# Mutating a minibinder against a GCN5 family acetyltransferase

The target is a GCN5 family acetyltransferase from Alphaproteobacteria.

Target sequence: MWVRSASQEDLEIVSTMLTETWHDTYDKIYGREKVAELTKQWHSVAALKQRLNKPRSEFIICDDGAEIGAMAFASQIDNETTMLHQLYVRPSTQGQGLGEKLLIEVEASFPDVRKVRLEVEEANERAIKFYQRNGFKQIGTTPDCGVKGSGIPAVIMEKVIW

Starting binder: MRYLTRREIRRKFRRRLRRYARKNNIRRPFYYYNEDGPGLFFKVEIPNGRSLSVFIDDENGKITEEEFEEIMDKFFDALDALRRQ

Folding the sequences together gives this model.
């Protein structure tokens, strides 16, 4: 299993992986049609290409030579804080510690910042427990996960690295 | 700490890589990492397509911070020489 930077050549595969993972996670919460709309908008190759080009960010994948099993996307949002925007593990590769591996790599990617912050949907109990096991604590809530106006309620979690 | 853990080695490598990239206006150096074998493998590819790899054998011998930093100094000096060619 390789942990590496994403490149433009990876984006179609990552787009497919994210679509699959979002349906597996969110269909039961928002319905298949809503999930398809959101993931088409947010995980198109064009949208992912913008992430590759975002300043002060890291776009990281786990690759076993045959398929991409996981991805993370994070950026530094101020002098002390990294925002973990996305961390997803393909359903077929879950249970292999890839999420923890990528979380450690995100922490290492921003060595001068003291905190990692994220927003996770309130209904995603599995992810909340994963982050709690990895040292994150809830510090608040937001009615709009990800982007203003999303209408997806989330908890805000933070891990102090130092 | 007398010997570095794999977690510490990864973190220190990334700090050196981020510092190198910032100094040389490289927004996103291409980075590969593997630790499934008897040690840690790192590869960096710079924008001109050149790349350099290093393997840190921590199964047959432990590595101190001083030893690791010496390896990193040599690695990034060599990477910079490749970048300037």
């Amino acid at each position: 299993m390789w942990v590496r930077s994403a490149s433009q050549e990876d984006l179609e595969i990552v787009s497919t992986m994210l679509t699959e993972t979002w349906h597996d996670t969110y269909d039961k919460i928002y319905g298949r049609e809503k999930v398809a709309e959101l993931t088409k908008q947010w995980h198109s190759v064009a949208a992912l290409k913008q992430r590759l080009n975002k300043p002060r960010s890291e776009f990281i994948i786990c690759d076993d030579g045959a398929e991409i099993g996981a991805m993370a996307f994070a950026s530094q949002i101020d002098n002390e804080t990294t925002m973990l925007h996305q961390l997803y593990v393909r359903p077929s590769t879950q249970g292999q510690g890839l999420g923890e591996k990528l979380l450690i790599e995100v922490e290492a990617s921003f060595p001068d910042v003291r905190k990692v912050r994220l927003e996770v949907e309130e209904a995603n109990e599995r992810a909340i427990k994963f982050y709690q096991r990895n040292g994150f604590k809830q510090i608040g809530t937001t009615p709009d996960c990800g982007v203003k106006g999303s209408g997806i309620p989330a908890v805000i979690m933070e891990k102090v690295i130092w | 700490m007398r010997y570095l853990t794999r977690r510490e080695i990864r973190r220190k490598f990334r700090r050196r890589l981020r510092r190198y990239a910032r100094k040389n206006n490289i927004r996103r150096p291409f980075y590969y990492y593997n630790e499934d074998g008897p040690g840690l493998f790192f590869k960096v590819e710079i924008p001109n397509g050149r790349s350099l790899s290093v393997f840190i054998d921590d199964e047959n011998g432990k590595i101190t911070e001083e030893e690791f930093e010496e390896i990193m100094d040599k690695f990034f000096d060599a990477l910079d020489a490749l970048r300037r060619q």

All structures and binding outcomes here are computational predictions, with no measurements behind them.

## Y31W

Tyr31, on the binder's first strand, makes backbone hydrogen bonds with target Ser5. What does tryptophan do here?

Result: The modelled interface improves greatly, and this variant becomes the incumbent, the design to build on. Trp31 keeps the backbone bonds and packs against target Val3, Arg4, Ser5 and Ile60. Its larger ring probably covers surface that tyrosine leaves exposed.

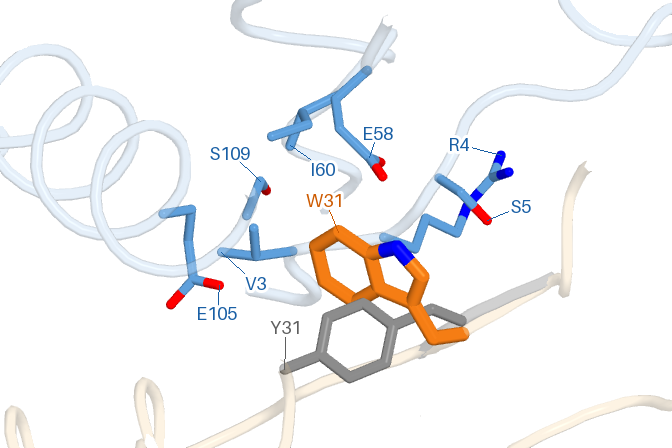
Y31W, with the old side chain gray, the new one orange, and target residues including Val3, Ser5 and Ile60 blue. Each close-up shows one of several predicted models, with close polar atoms joined by dashes; the text goes by what most predictions agree on, which may be fewer bonds.

## R10S

In the binder's first helix, Arg10 rests against target Ile104 and forms a salt bridge with Glu105. How does serine compare?

Result: A predicted loss. Ser10 hydrogen-bonds to Glu105 but leaves Ile104. Serine's weaker preference for helices may contribute.

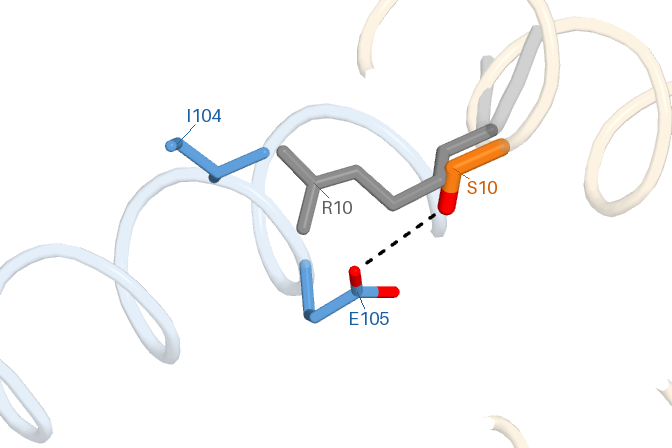
R10S beside target Ile104 and Glu105.

## E35D and D36L

In a binder loop, Glu35 grazes target Lys101, while Asp36 hydrogen-bonds to the backbone of target Met1. What if one is shortened and the other made hydrophobic?

Result: The modelled interface deteriorates sharply. Neither new residue holds a lasting contact, and binder Arg15 and Asn34 lose their bonds to the target backbone. Leucine's side chain cannot hydrogen-bond, which may matter, but either mutation could be responsible.

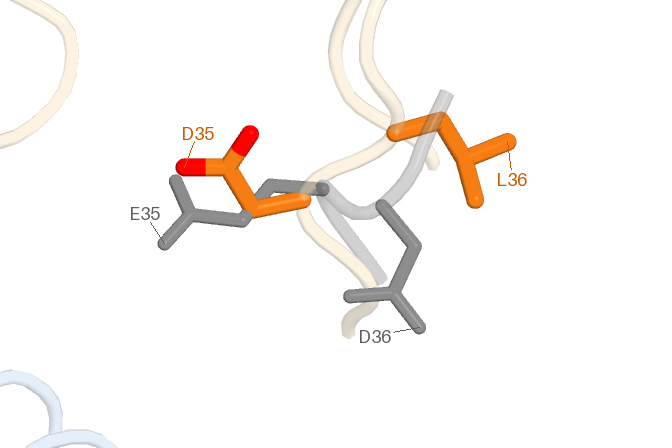
E35D and D36L, with the old binder overlaid on the new pose and no target residue near enough to draw.

## N34I

Binder Asn34, on the first strand, hydrogen-bonds to the backbone of target Met1 and lies against Trp2. Can isoleucine stand in?

Result: The predicted loss is large, and the binder cannot be placed reliably. Removing asparagine's hydrogen-bonding amide is a plausible cause.

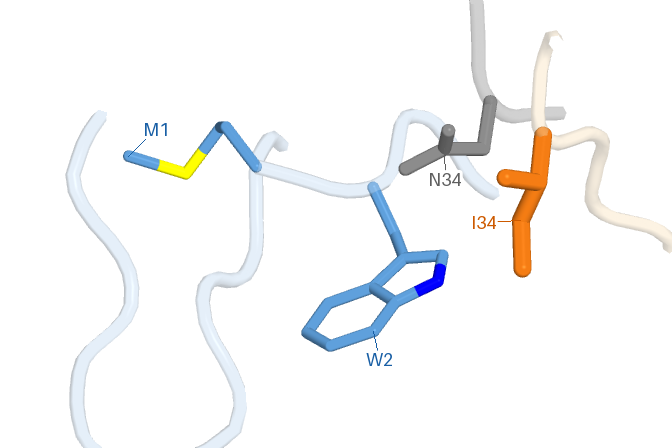
N34I beside target Met1 and Trp2.

## R10P

What happens when proline replaces binder Arg10, the helical neighbor of target Ile104 and Glu105?

Result: A large predicted loss. Pro10 only brushes Glu105, and binder Arg11, Arg14 and Arg15 each give up a contact. Proline lacks the backbone NH that a helix uses, so it probably disturbs this whole stretch.

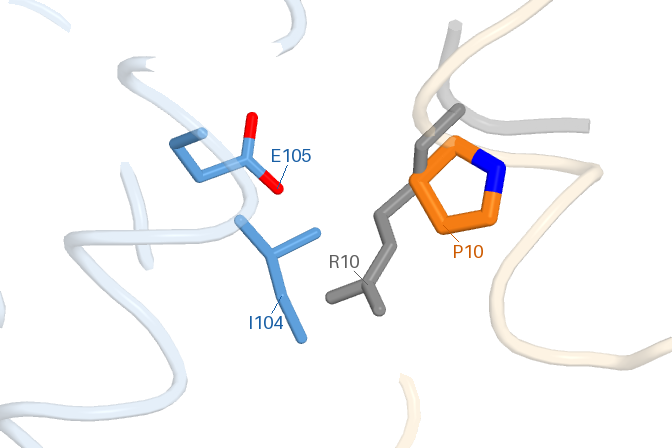
R10P beside target Ile104 and Glu105.

## W31M

Binder Trp31 covers target Val3, Arg4, Ser5 and Ile60. Can flexible, hydrophobic methionine do the same job?

Result: The modelled interface deteriorates severely, leaving no trustworthy binding arrangement. This suggests that the patch needs tryptophan's broad, rigid ring.

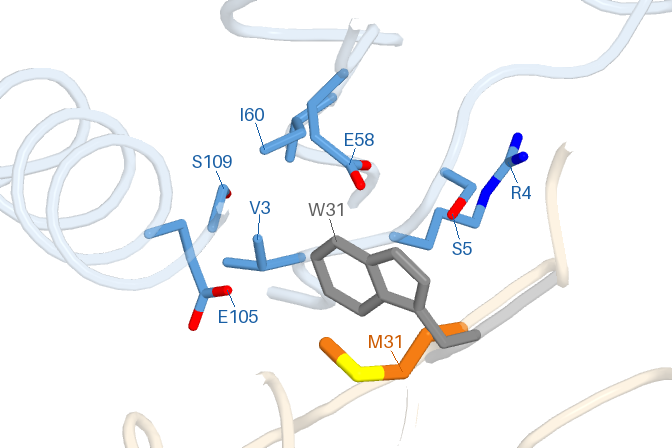
W31M among target residues including Val3, Arg4, Ser5 and Ile60.

## F30Y and N34P

On the binder's first strand, Phe30 touches target Ser7, and Asn34 engages target Met1 and Trp2. How do tyrosine and proline fare in their places?

Result: Together they bring a large predicted loss. Tyr30 shifts to target Arg4. Pro34 still touches Trp2, but neither it nor binder Asp36 bonds to Met1. Proline may distort the strand, though its effect is not isolated.

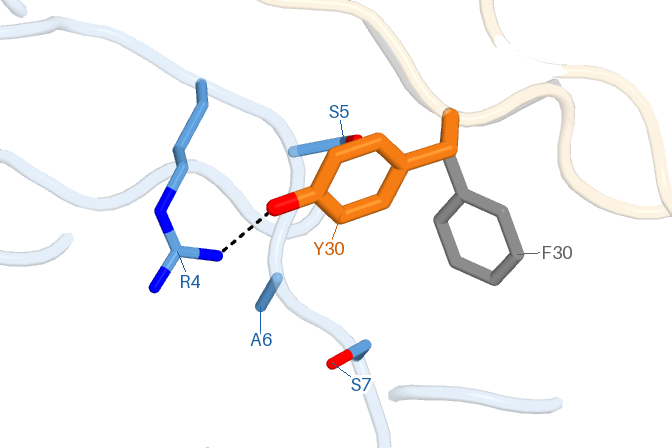
F30Y beside target Arg4, Ser5, Ala6 and Ser7.

## Y33V

Binder Tyr33 pairs with target Val3, backbone to backbone. What changes with a smaller, branched side chain?

Result: The modelled interface improves, and Y33V joins Y31W in the incumbent. The pairing persists, and binder Arg11 picks up contact with target Trp162. Val33 itself adds no contact, so its strong preference for strands may be what helps.

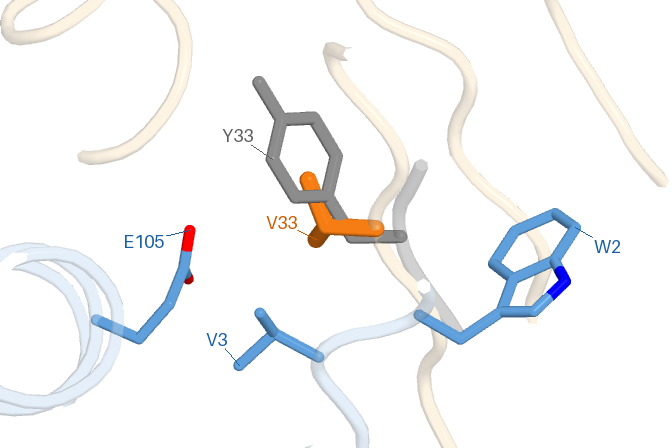
Y33V beside target Trp2, Val3 and Glu105.

## R18K

From the binder's first helix, Arg18 forms a salt bridge with target Glu58 and bonds to the backbone of Ser109. Is lysine equivalent?

Result: The prediction is essentially level, so the incumbent stays. Lys18 keeps both interactions and settles against target Ser109 and Pro111. Either long, positive side chain appears to serve.

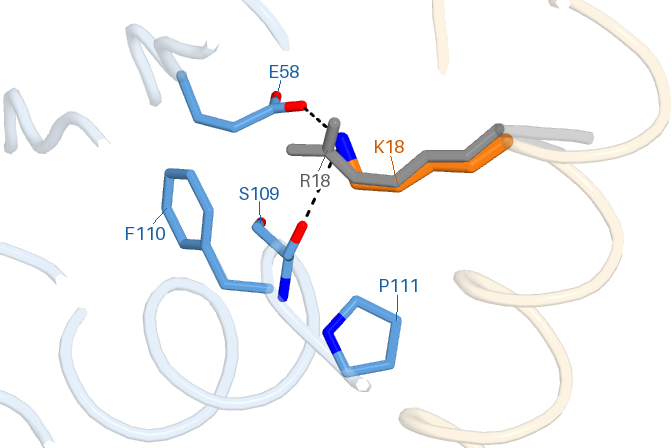
R18K near target Glu58, Ser109, Phe110 and Pro111.

## Y32L

Binder Tyr32 lies on the first strand against target Trp2 and Arg4. What does trading its ring for leucine do?

Result: The modelled interface holds steady, and Tyr32 is retained. Leu32 touches the same partners, suggesting that this packing does not require an aromatic ring.

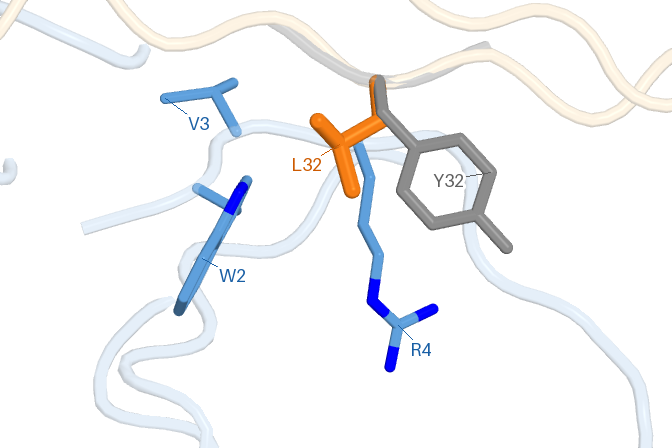
Y32L beside target Trp2, Val3 and Arg4.

## R10L

Binder Arg10 meets target Ile104 and pairs its charge with Glu105. How does uncharged leucine fare?

Result: There is little predicted change, and the incumbent stands. Leu10 only skims target Ile104, Glu105 and Ala108, so the salt bridge looks dispensable. Leucine favors helices, as arginine does, which may explain the tolerance.

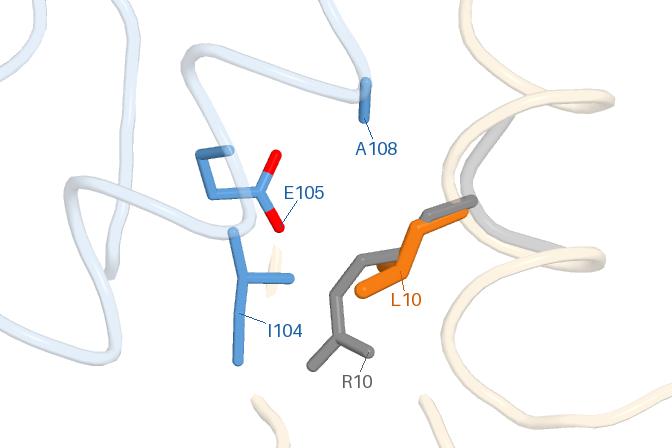
R10L near target Ile104, Glu105 and Ala108.

## R14L

One helical turn along, binder Arg14 forms salt bridges with target Glu58 and Glu105, contacts Ala108 and Ser109, and hydrogen-bonds to Ser109. What does leucine do at this position?

Result: The predicted loss is large, with no dependable placement of the binder. This acidic site probably needs a long, positive hydrogen-bond donor.

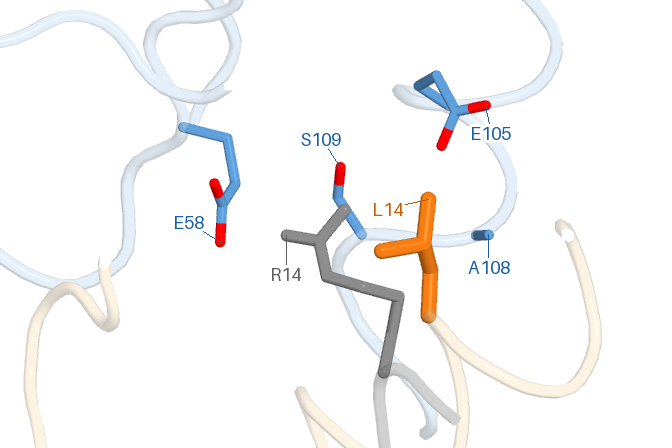
R14L among target Glu58, Glu105, Ala108 and Ser109.

## R11L and N34M

The binder's helical Arg11 bonds to the backbone of target Pro111 and touches Pro111 and Trp162. Binder Asn34 holds target Met1 and Trp2. What if both become hydrophobic?

Result: The modelled interface deteriorates greatly. Leu11 rests on target Ala108 and Met34 on Trp2, but both hydrogen bonds disappear. Packing seems a poor substitute for them, although the mutations' effects cannot be separated.

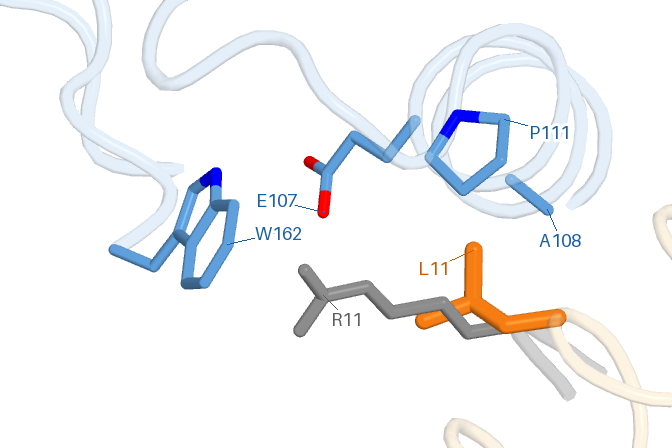
R11L near target Glu107, Ala108, Pro111 and Trp162.

## R10H

Can histidine take over from binder Arg10 against target Ile104 and Glu105?

Result: A large predicted loss, even though His10 touches both and hydrogen-bonds to Glu105. Elsewhere, binder Arg14 loses its packing against target Ser109. The local contacts do not explain so big a drop, though histidine's modest helix preference may play a part.

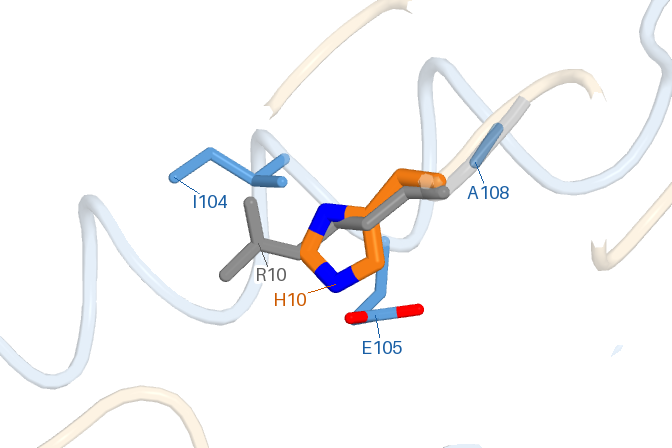
R10H near target Ile104, Glu105 and Ala108.

## R27K

Arg27, in a binder loop, hydrogen-bonds to the backbone and side chain of target Asn53. Does switching to lysine matter?

Result: The modelled interface is about as good as before, and Arg27 stays. Lys27 has no persistent target contact, so those bonds apparently contribute little.

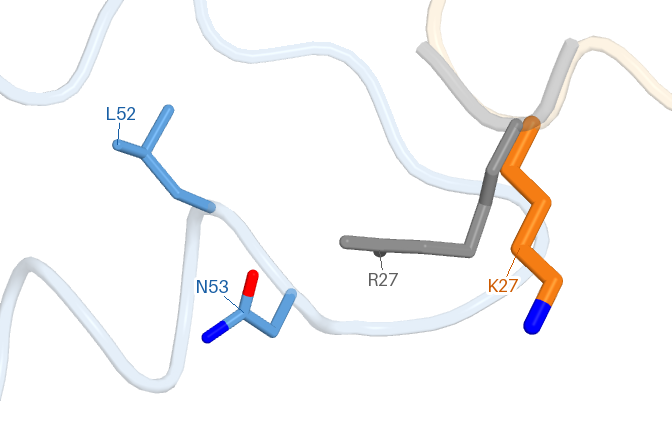
R27K beside target Leu52 and Asn53.

## R28K and F30R

In the same binder loop, Arg28 lies against target Leu52 and bonds to its backbone, while nearby binder Phe30 touches target Ser7. What follows when they become lysine and arginine?

Result: A predicted gain, and both mutations enter the incumbent. Lys28 hydrogen-bonds to the backbones of target Lys54 and Ser57 and to the Ser57 side chain. Arg30 keeps the Ser7 contact and adds a salt bridge with target Glu9. Either set of polar contacts, or both, could account for the gain.

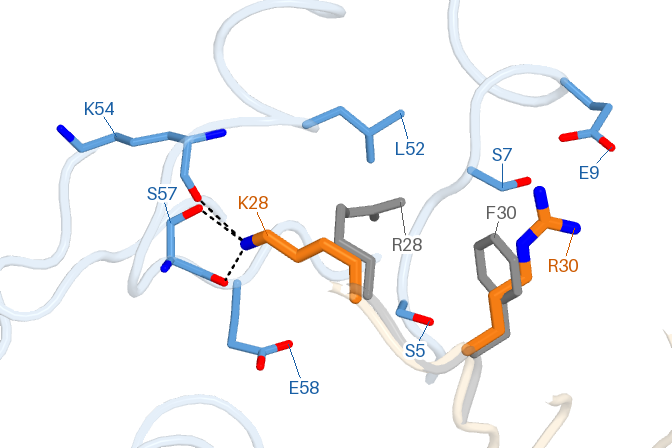
R28K and F30R with target residues including Ser7, Glu9, Leu52, Lys54 and Ser57.

## R18Y and E35L

In this incumbent, binder Arg18 bonds to the backbone of target Ser109, and binder Glu35 forms a salt bridge with target Lys101. How do uncharged tyrosine and leucine compare?

Result: The modelled interface deteriorates. Tyr18 leans on target Pro111 without the hydrogen bond, and Leu35 makes no stable contact. The loss of either polar interaction could be responsible.

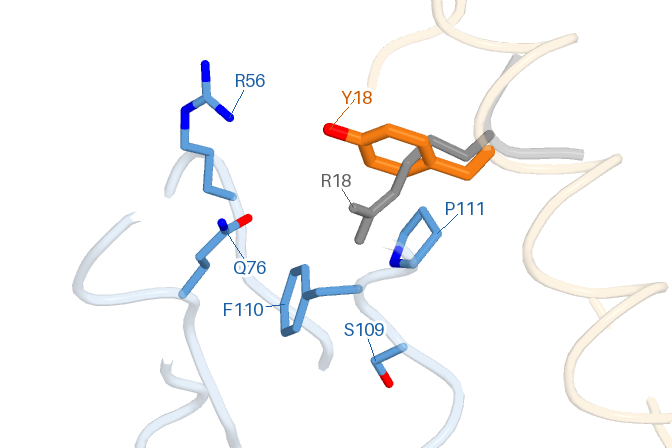
R18Y near target residues including Ser109, Phe110 and Pro111.

## R11S and F41Y

Binder Arg11 touches target Pro111 and bonds to its backbone, while Phe41, on the binder's second strand, meets target Trp2. What do serine and tyrosine do here?

Result: The pair gives a predicted loss, so the incumbent is unchanged. Tyr41 keeps the Trp2 contact, but Ser11 scarcely reaches target Ala108 and Pro111, and binder Arg15 also loses its bond to Pro111. Serine's short reach is a likely cause, though it is not tested alone.

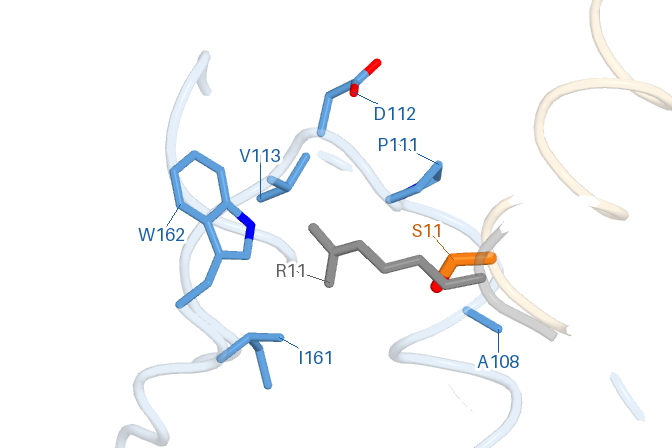
R11S near target residues including Ala108, Pro111 and Trp162.

## The design with Y31W, Y33V, R28K and F30R

The best design overall carries these four mutations. Its interface is confidently modelled and represents a large predicted gain over the start.

Final sequence: MRYLTRREIRRKFRRRLRRYARKNNIRKPRWYVNEDGPGLFFKVEIPNGRSLSVFIDDENGKITEEEFEEIMDKFFDALDALRRQ

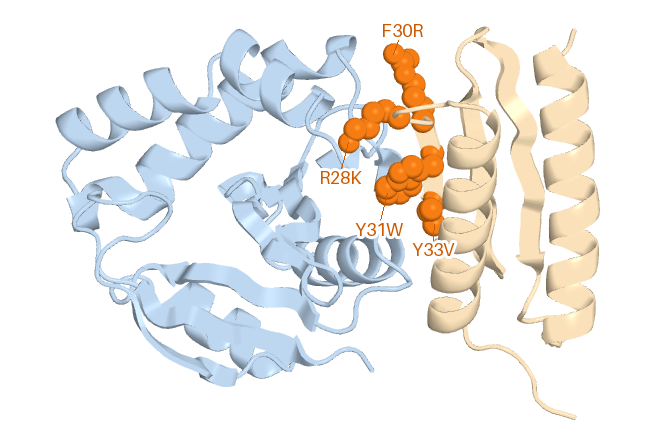
The final complex, with the target pale blue, the binder pale orange, and side chains that differ from the start as orange spheres.

## What this target wants from a binder

The predictions favor a binder strand that pairs with the backbone of target Val3 and Ser5. Along it, they prefer tryptophan at 31, reaching target Ile60, strand-friendly valine at 33, and asparagine at 34, bonding to target Met1. Tyrosine or leucine serves at 32. Binder Lys28 and Arg30 are favored as a pair, addressing target Ser57 and Glu9.

On the binder's helix, the predictions favor long, positive side chains. The clearest case is Arg14, near target Glu58 and Ser109. Arginine or lysine suits position 18. Arg11 also looks useful against target Pro111, as do the binder's acidic loop residues Glu35 and Asp36 against target Lys101 and Met1, though that evidence comes from paired mutations.

The models argue against shrinking binder Trp31, making positions 14 or 34 hydrophobic, or placing serine, histidine or proline at 10, where helix-friendly arginine and leucine both serve.